A nanobody against Endonuclease III

Endonuclease III is a DNA repair enzyme that removes oxidized pyrimidines. Our target comes from the TACK group of archaea, and its sequence may represent a single domain.

Target sequence: MSLPGIGPKTADILLLFCAGKPVLPVDTHVNRVSKRLGLVSLDDKDYDSIRMKLEGLYAPEDYFAVHMLFIALGRKYCKALKPLCNLCPLNGLCPSAKF

Starting nanobody, 116 residues: EVKLVESGGGLVQPGGSLRLSCAASGSSLHIDLMGWYRQTPGKQRDLVADIDWDGFTDYGDSVKGRFTISRDNTKNTVYLQMNSLKPEDTAVYYCYGSDGVGNHYWGQGTQVTVSS

The predicted pose of the binder on its target:
Amino acid sequence: MSLPGIGPKTADILLLFCAGKPVLPVDTHVNRVSKRLGLVSLDDKDYDSIRMKLEGLYAPEDYFAVHMLFIALGRKYCKALKPLCNLCPLNGLCPSAKF
Amino acid sequence: EVKLVESGGGLVQPGGSLRLSCAASGSSLHIDLMGWYRQTPGKQRDLVADIDWDGFTDYGDSVKGRFTISRDNTKNTVYLQMNSLKPEDTAVYYCYGSDGVGNHYWGQGTQVTVSS
């Protein structure tokens, strides 16, 4: 399901809070950050599998905050090709090599 | 199979403008992040600009204020308007995309040459 101009992440957020079902939407930022942090296997390429793995790690009341924080991290620090790990607030916890 | 097809490169004089386009096809998922990297011989690919599905942009320092990235999600197409071009902007420009499950896609590259 998608609405014009709205991505799967945005549609899931609307469905969640309008329909009362807690989900943790996954976009490219959430996927990249969660995999680099070791929360999801790098090999997992199934959207529902990735989403449910992340949902299993957090309480439902935290899903929106976790989603937004992963996106912010991916936009500012944990970038696709050249992550800015030296500036990342999670660099002390993160198991990934950053090059 | 997902394909990224660039267009719009070419030869231009310093101070000139070019507009690059990159259309994505063949994906069952949205390509949440799209943009361009550029590469000169002997160097690594450097970020020029990217834009995510919600319109949030990032630019390389050397192009801020001169280049503008935009996207049309209904066409799975990203655009790069390049103004005030300089000889140091000469490079192969590669379209880049990534989806929500970890796939990364690259175009074949289009040459931009800025020379008087």

Numbering runs sequentially along each chain, without an antibody scheme. All structures here are computer models, and every effect on binding is predicted from them rather than measured.

The site spans helices and loops rich in basic residues, including Arg32, Lys35, Lys45, Arg75, Lys79 and Lys82. It also offers the polar stretch Asp27, Thr28 and His29, and nonpolar surface at Tyr47, Ile50, Ala80 and Leu81. The binder's CDR1 loop lies by target Thr28, its CDR2 faces Arg75, and its CDR3 reaches from Ala80 to Tyr47. Its framework meets target Leu81 and Lys82. Mutations are always in the binder, and each mutant is compared with the reference, the best design so far.

There is reason to expect that Leu33Ser/Ser98Asn makes binding much weaker. In the reference, Leu33 in CDR1 grazes target Thr28, His29 and Ala80, while Ser98 in CDR3 hydrogen bonds to Thr28. The mutant cannot be placed reliably on the target, and we cannot divide the blame between its mutations.

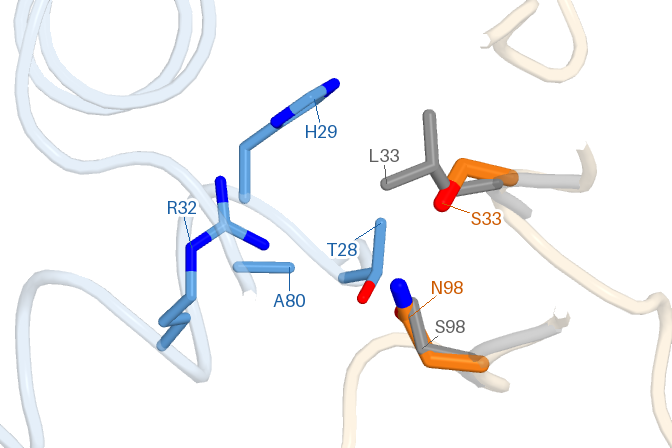
Leu33Ser/Ser98Asn laid onto the reference pose near target Thr28, His29, Arg32 and Ala80, with old side chains gray, new ones orange and target residues blue. These views use one predicted model apiece and draw its polar contacts as dashes; some don't hold up in repeat predictions, and the text doesn't count them.

For Leu33Asn, predicted affinity falls relative to the reference. Asparagine rests more fully against target Thr28 than leucine does, and the backbone of binder Gly102 gains a hydrogen bond to target Lys45. These gains do not explain the decline; perhaps leucine helps to shape CDR1.

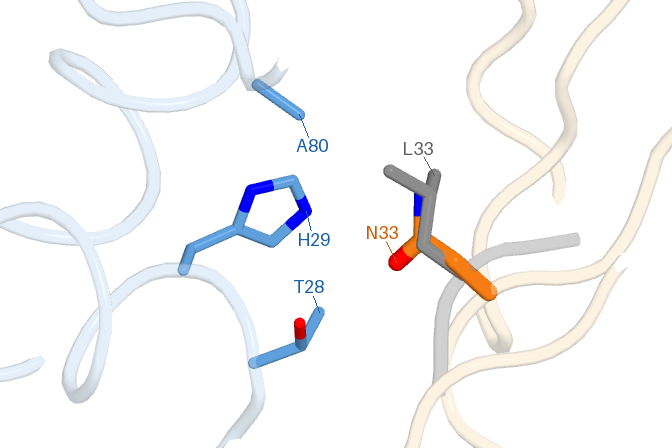
Leu33Asn beside target Thr28, His29 and Ala80.

In the Val101Asp mutant, modelled recognition of the target is far poorer. This CDR3 valine nestles against target Lys45, Tyr47 and Ile50, with its backbone hydrogen bonded to Lys35. Aspartate yields no dependable arrangement. Despite the nearby lysines, partly burying a charge here is probably costly.

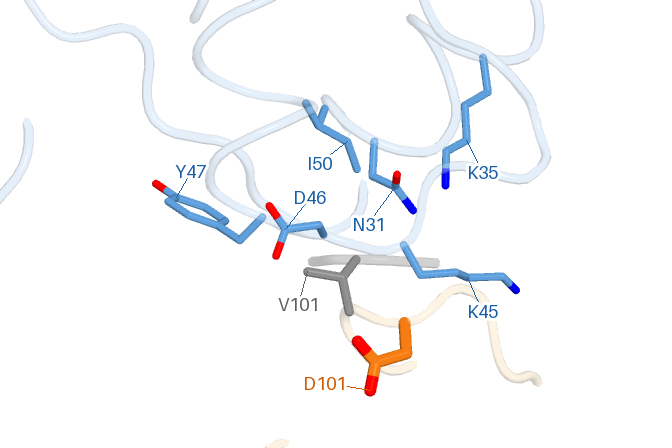
Val101Asp with target Lys35, Lys45, Tyr47 and Ile50.

Note that Gly100Lys/Val101Thr is expected to leave the complex about as stable as before. Threonine, similar in shape to valine, keeps its contacts. Lysine lies against target Asp27 and Tyr47, where glycine only skims the surface. However, binder Asp32 now sits close to the like charge of target Asp27, which may offset any gain. The reference stays.

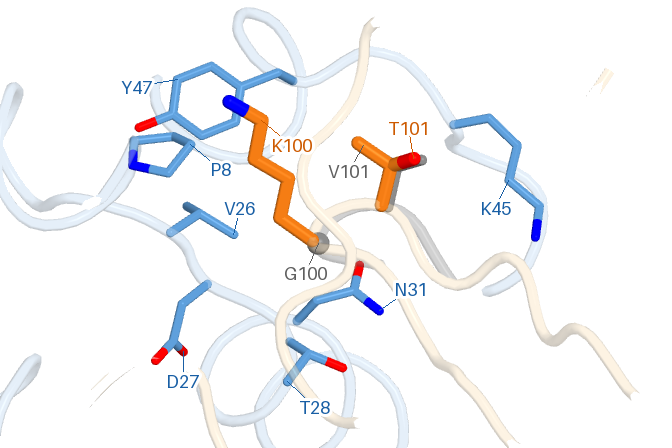
Gly100Lys/Val101Thr with target Asp27, Thr28, Lys45 and Tyr47.

The binder is next altered by Asp32Glu, and its predicted grip is greatly loosened. In CDR1, Asp32 fits against target Asp27 and Thr28 and hydrogen bonds to the Thr28 backbone. Glutamate keeps the charge but gives no trustworthy pose, suggesting that reaching this backbone calls for a short side chain.

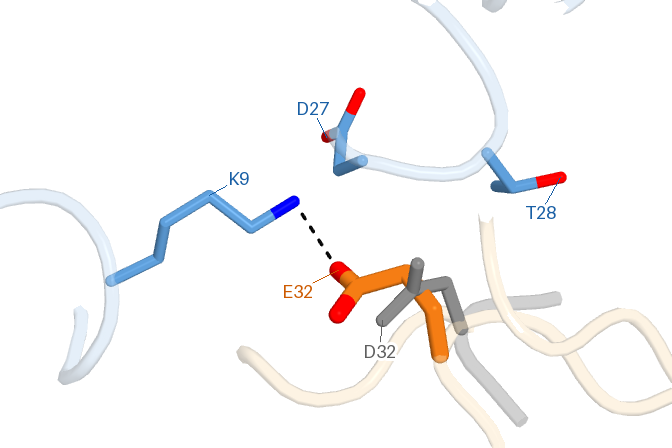
Asp32Glu near target Lys9, Asp27 and Thr28.

With Tyr96Gln, the computed hold on the target is neither clearly tighter nor looser. The tyrosine, at the base of CDR3, touches target Ala80, whereas glutamine finds no lasting partner. Binder Ser98 also loses its bond to target Thr28, and binder Trp106 its contact with Leu81. Why these losses cost so little is unclear, and the mutation is not kept.

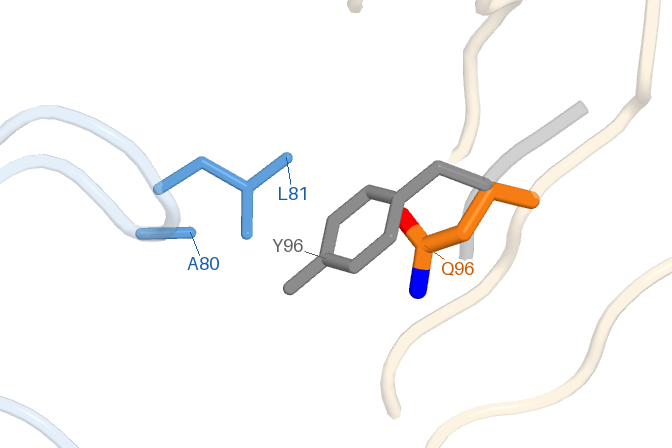
Tyr96Gln beside target Ala80 and Leu81.

We have reason to expect that Asp32Phe makes binding much weaker. A phenyl ring cannot reproduce the aspartate's hydrogen bond to the backbone of target Thr28, and it may be too bulky. The mutant's placement is too uncertain to describe new contacts.

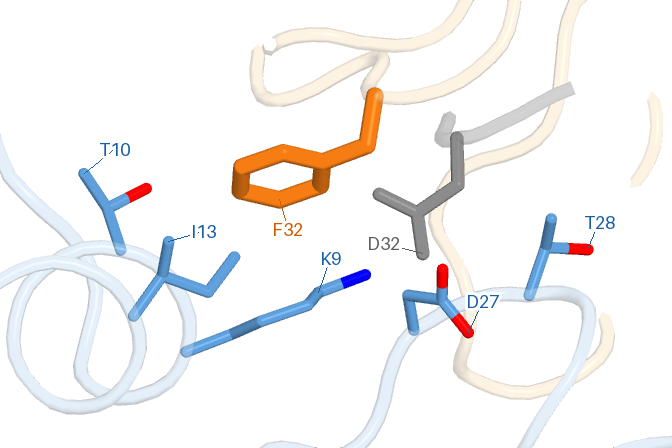
Asp32Phe with target Lys9, Ile13, Asp27 and Thr28.

For Asn103Asp, predicted affinity drops. This CDR3 asparagine hydrogen bonds to target Lys45, yet aspartate, despite its complementary charge, hardly reaches that lysine. Backbone bonds from binder Asp99 to target Thr28 and from binder Val101 to target Lys35 disappear, while binder Gly100 gains one to target Asn31. The loop seems to settle differently.

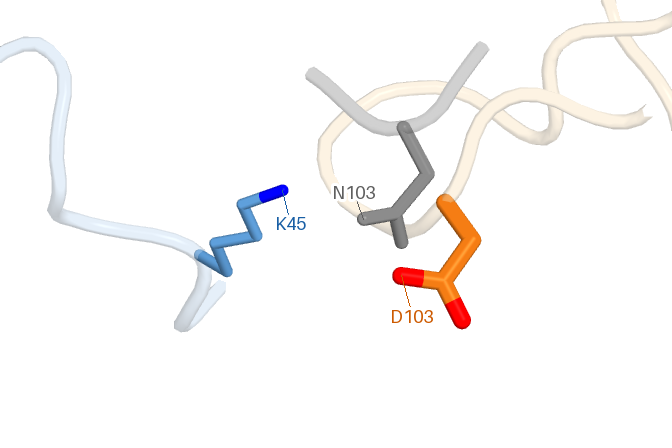
Asn103Asp beside target Lys45.

In the Leu33Gly mutant, recognition is predicted to be poorer. The side chain that brushes target Thr28, His29 and Ala80 is gone, and no clear binding geometry emerges. This again fits a role for leucine in supporting the loop.

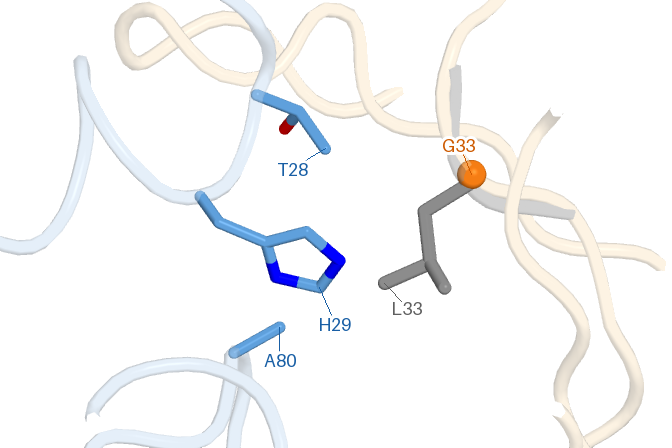
Leu33Gly laid onto the reference pose near target Thr28, His29 and Ala80.

Tyr96Met is expected to weaken the complex. Methionine does not maintain the tyrosine's contact with target Ala80, and binder Asp99 loses its backbone bond to target Thr28. Since glutamine gives up Ala80 without an evident penalty, that loss alone is an unlikely explanation.

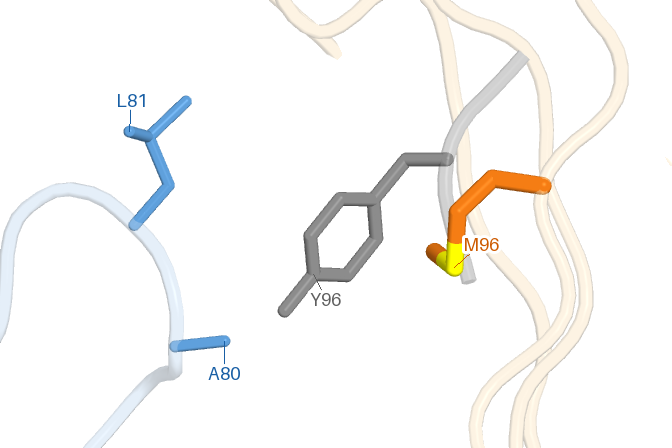
Tyr96Met beside target Ala80 and Leu81.

Altering the binder by Asp32Asn/Asp54Tyr loosens its modelled grip severely. The mutant replaces both the aspartate that binds the backbone of target Thr28 and a CDR2 aspartate that forms a salt bridge with target Arg75. No convincing pose results, and either mutation could be responsible.

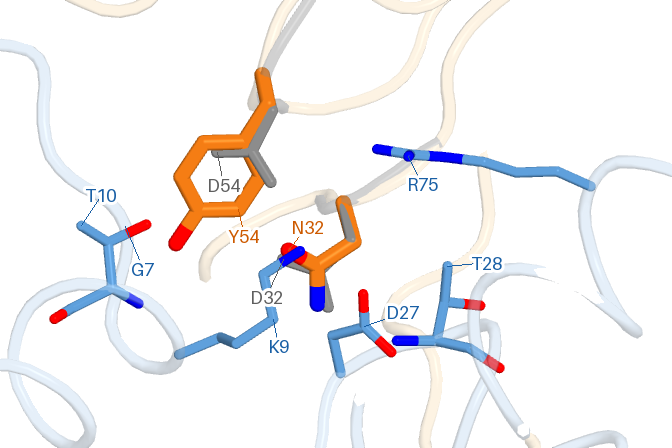
Asp32Asn/Asp54Tyr laid onto the reference pose near target Asp27, Thr28 and Arg75.

With His30Pro/Ser98Glu, the predicted hold is tighter. Glutamate preserves the serine's hydrogen bond to target Thr28 and, being longer and charged, adds a salt bridge to target Arg32. In CDR1, histidine only grazes target Gly7, proline has no steady contact, and binder Asp32 eases away from target Asp27. The salt bridge is a plausible cause, but proline may also stiffen its loop, and neither mutation is tested alone. Both carry forward in the new reference.

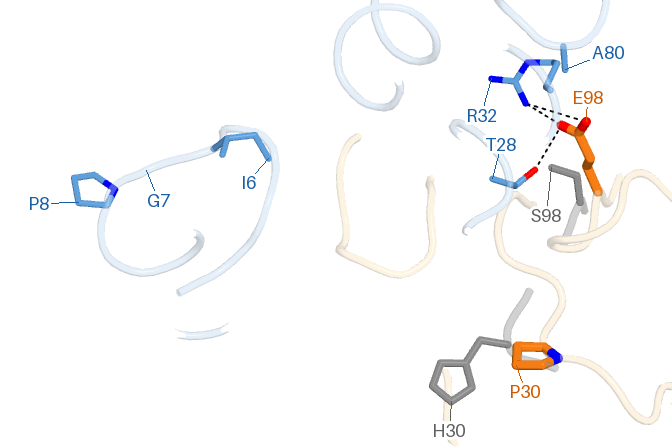
His30Pro/Ser98Glu with target Gly7, Thr28 and Arg32.

There is reason to expect much weaker binding from Asp54Trp. The salt bridge to target Arg75 is exchanged for a large neutral ring, and the binder can no longer be positioned with confidence. A small acid appears to suit this spot.

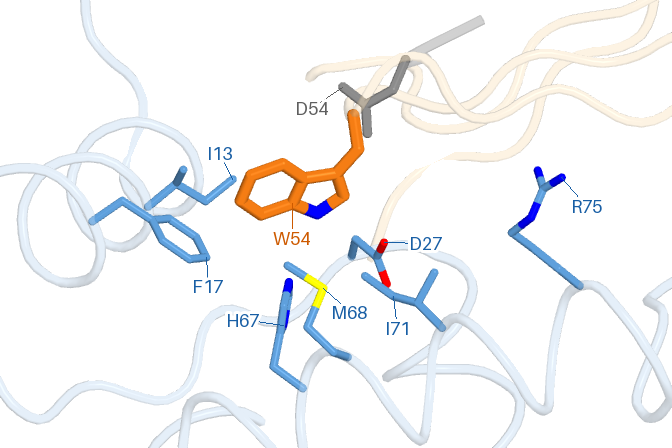
Asp54Trp with target Ile13, Phe17, Met68, Ile71 and Arg75.

For Phe56Asp/Asn103Asp, computed affinity falls sharply. In CDR2, the new Asp56 touches target Arg75, as phenylalanine does, but forms no salt bridge. Binder Asp103 does form one with target Lys45, replacing a hydrogen bond. Losing the ring may matter, but Asn103Asp is already unfavorable in the starting design. An added salt bridge is no guarantee of improvement.

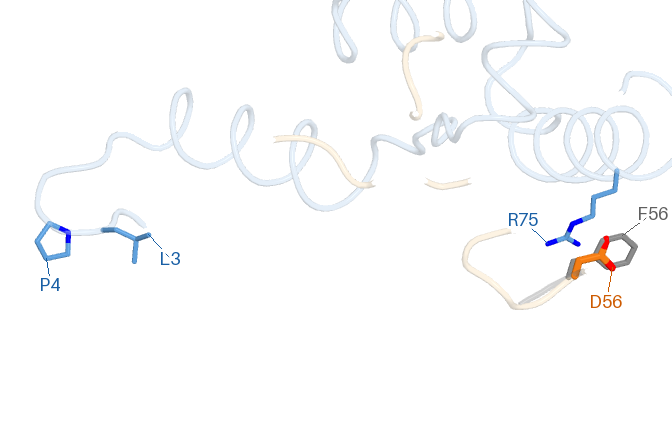
Phe56Asp with target Leu3, Pro4 and Arg75.

In the Gly100His mutant, predicted recognition is better. Glycine makes only glancing contact around target Val26 to Thr28 and Asn31, whereas histidine lies against Asp27 and Tyr47. Its polar ring probably fills unused space. Lysine reaches the same partners without a net gain, though alongside Val101Thr and in an earlier reference, so side chain or context may decide. Gly100His joins the reference.

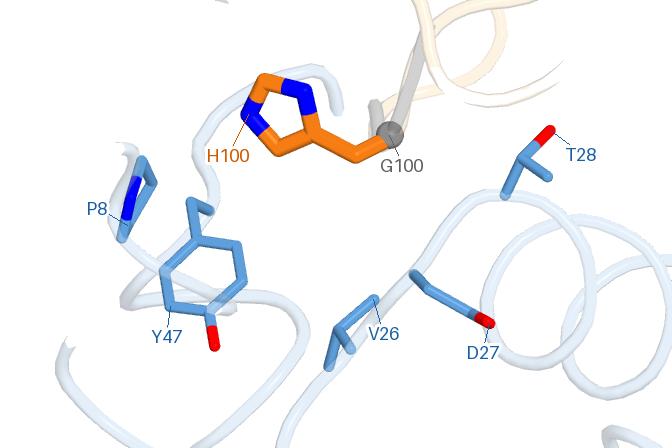
Gly100His, with the previous binder laid onto the new pose, near target Asp27, Thr28 and Tyr47.

Note that Asp52Arg/Phe56Lys is expected to weaken the complex greatly. In CDR2, Asp52 hydrogen bonds to target His29 and pairs with Arg75, against which binder Phe56 also rests. The mutant has no well-defined pose, plausibly because its new positive charges repel that arginine.

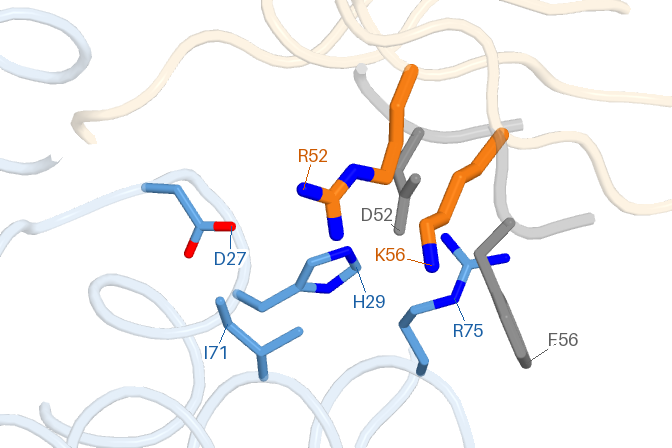
Asp52Arg/Phe56Lys with target Asp27, His29, Ile71 and Arg75.

The binder is altered by Leu33Ile, and its computed grip is much looser. Leucine lightly touches target Thr28, Arg32 and Ala80, while isoleucine presses on Thr28 and His29. Binder Tyr96 loses target Ala80 and Leu81, and binder Glu98 shifts its packing from target Arg32 to Thr28. Branching nearer the backbone may disturb these neighbors.

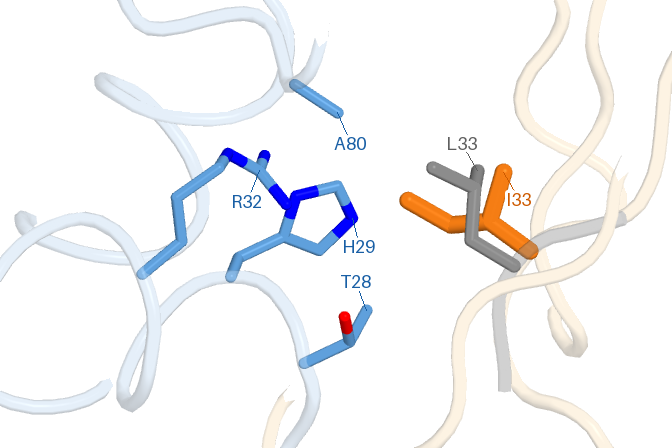
Leu33Ile with target Thr28, His29, Arg32 and Ala80.

With Asp99Ile/Val101Ala, the expected hold is far looser. These CDR3 positions lose their backbone bonds to target Thr28 and Lys35, and alanine retains Lys45 but misses Tyr47 and Ile50. Elsewhere, some contacts with target Arg32, Leu81 and Lys82 go, and gains such as a salt bridge from binder Asp50 to target Lys79 apparently fail to compensate. The two mutations' effects cannot be separated.

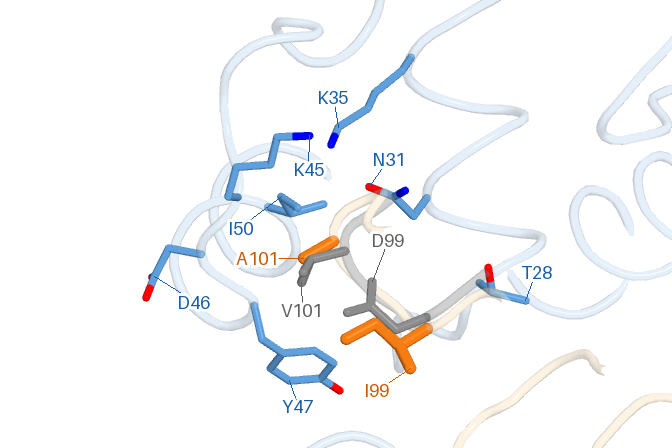
Asp99Ile/Val101Ala with target Thr28, Lys35, Lys45, Tyr47 and Ile50.

For Phe56Gln, predicted affinity falls. Both side chains lie against target Arg75, so the partner is unchanged. A likely difference is the aromatic face, which can attract arginine through a cation–π interaction.

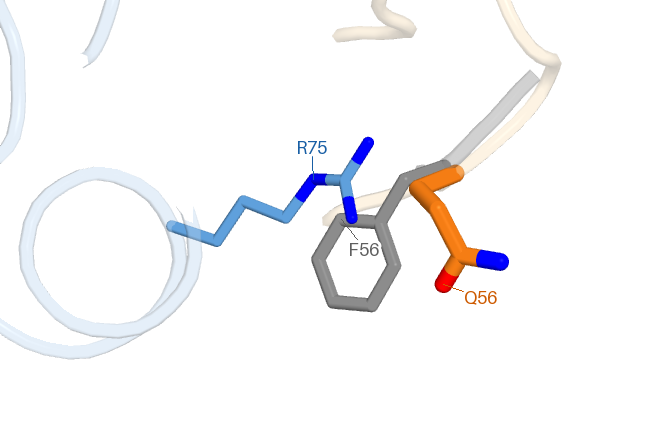
Phe56Gln beside target Arg75.

The best design overall is therefore His30Pro/Ser98Glu/Gly100His. It is predicted to bind far better than the starting nanobody, with moderate confidence in the modelled interface.

Final sequence: EVKLVESGGGLVQPGGSLRLSCAASGSSLPIDLMGWYRQTPGKQRDLVADIDWDGFTDYGDSVKGRFTISRDNTKNTVYLQMNSLKPEDTAVYYCYGEDHVGNHYWGQGTQVTVSS

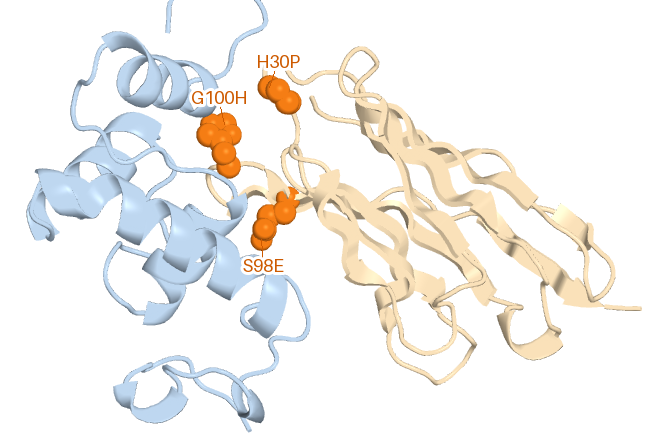
The final complex, with the target pale blue, the binder pale orange and the side chains of His30Pro/Ser98Glu/Gly100His as orange spheres.

The predictions favor a binder that meets this basic site with well-placed acids: Asp52 and Asp54 at target Arg75, Asp58 at Lys79, Asp46 at Lys82, and Glu98, introduced together with Pro30, at Arg32. They favor a short Asp32 against the backbone of target Thr28, with leucine beside it at binder position 33. Rings suit binder position 56, against target Arg75, and position 100, where histidine meets target Asp27 and Tyr47. Binder position 101 suits valine or possibly a similarly shaped neutral residue, and position 103 suits asparagine. Binder Tyr37, Tyr96 and Trp106 cover target Leu81, although the framework contacts and Asp58 are never tested by mutation.

The predictions argue against lengthening binder Asp32, replacing Leu33, placing aspartate at 101 or 103, and trading the CDR2 residues around target Arg75 for bulkier or positive ones. They favor adding contacts while preserving the backbone hydrogen bonds that seat CDR3 on the target.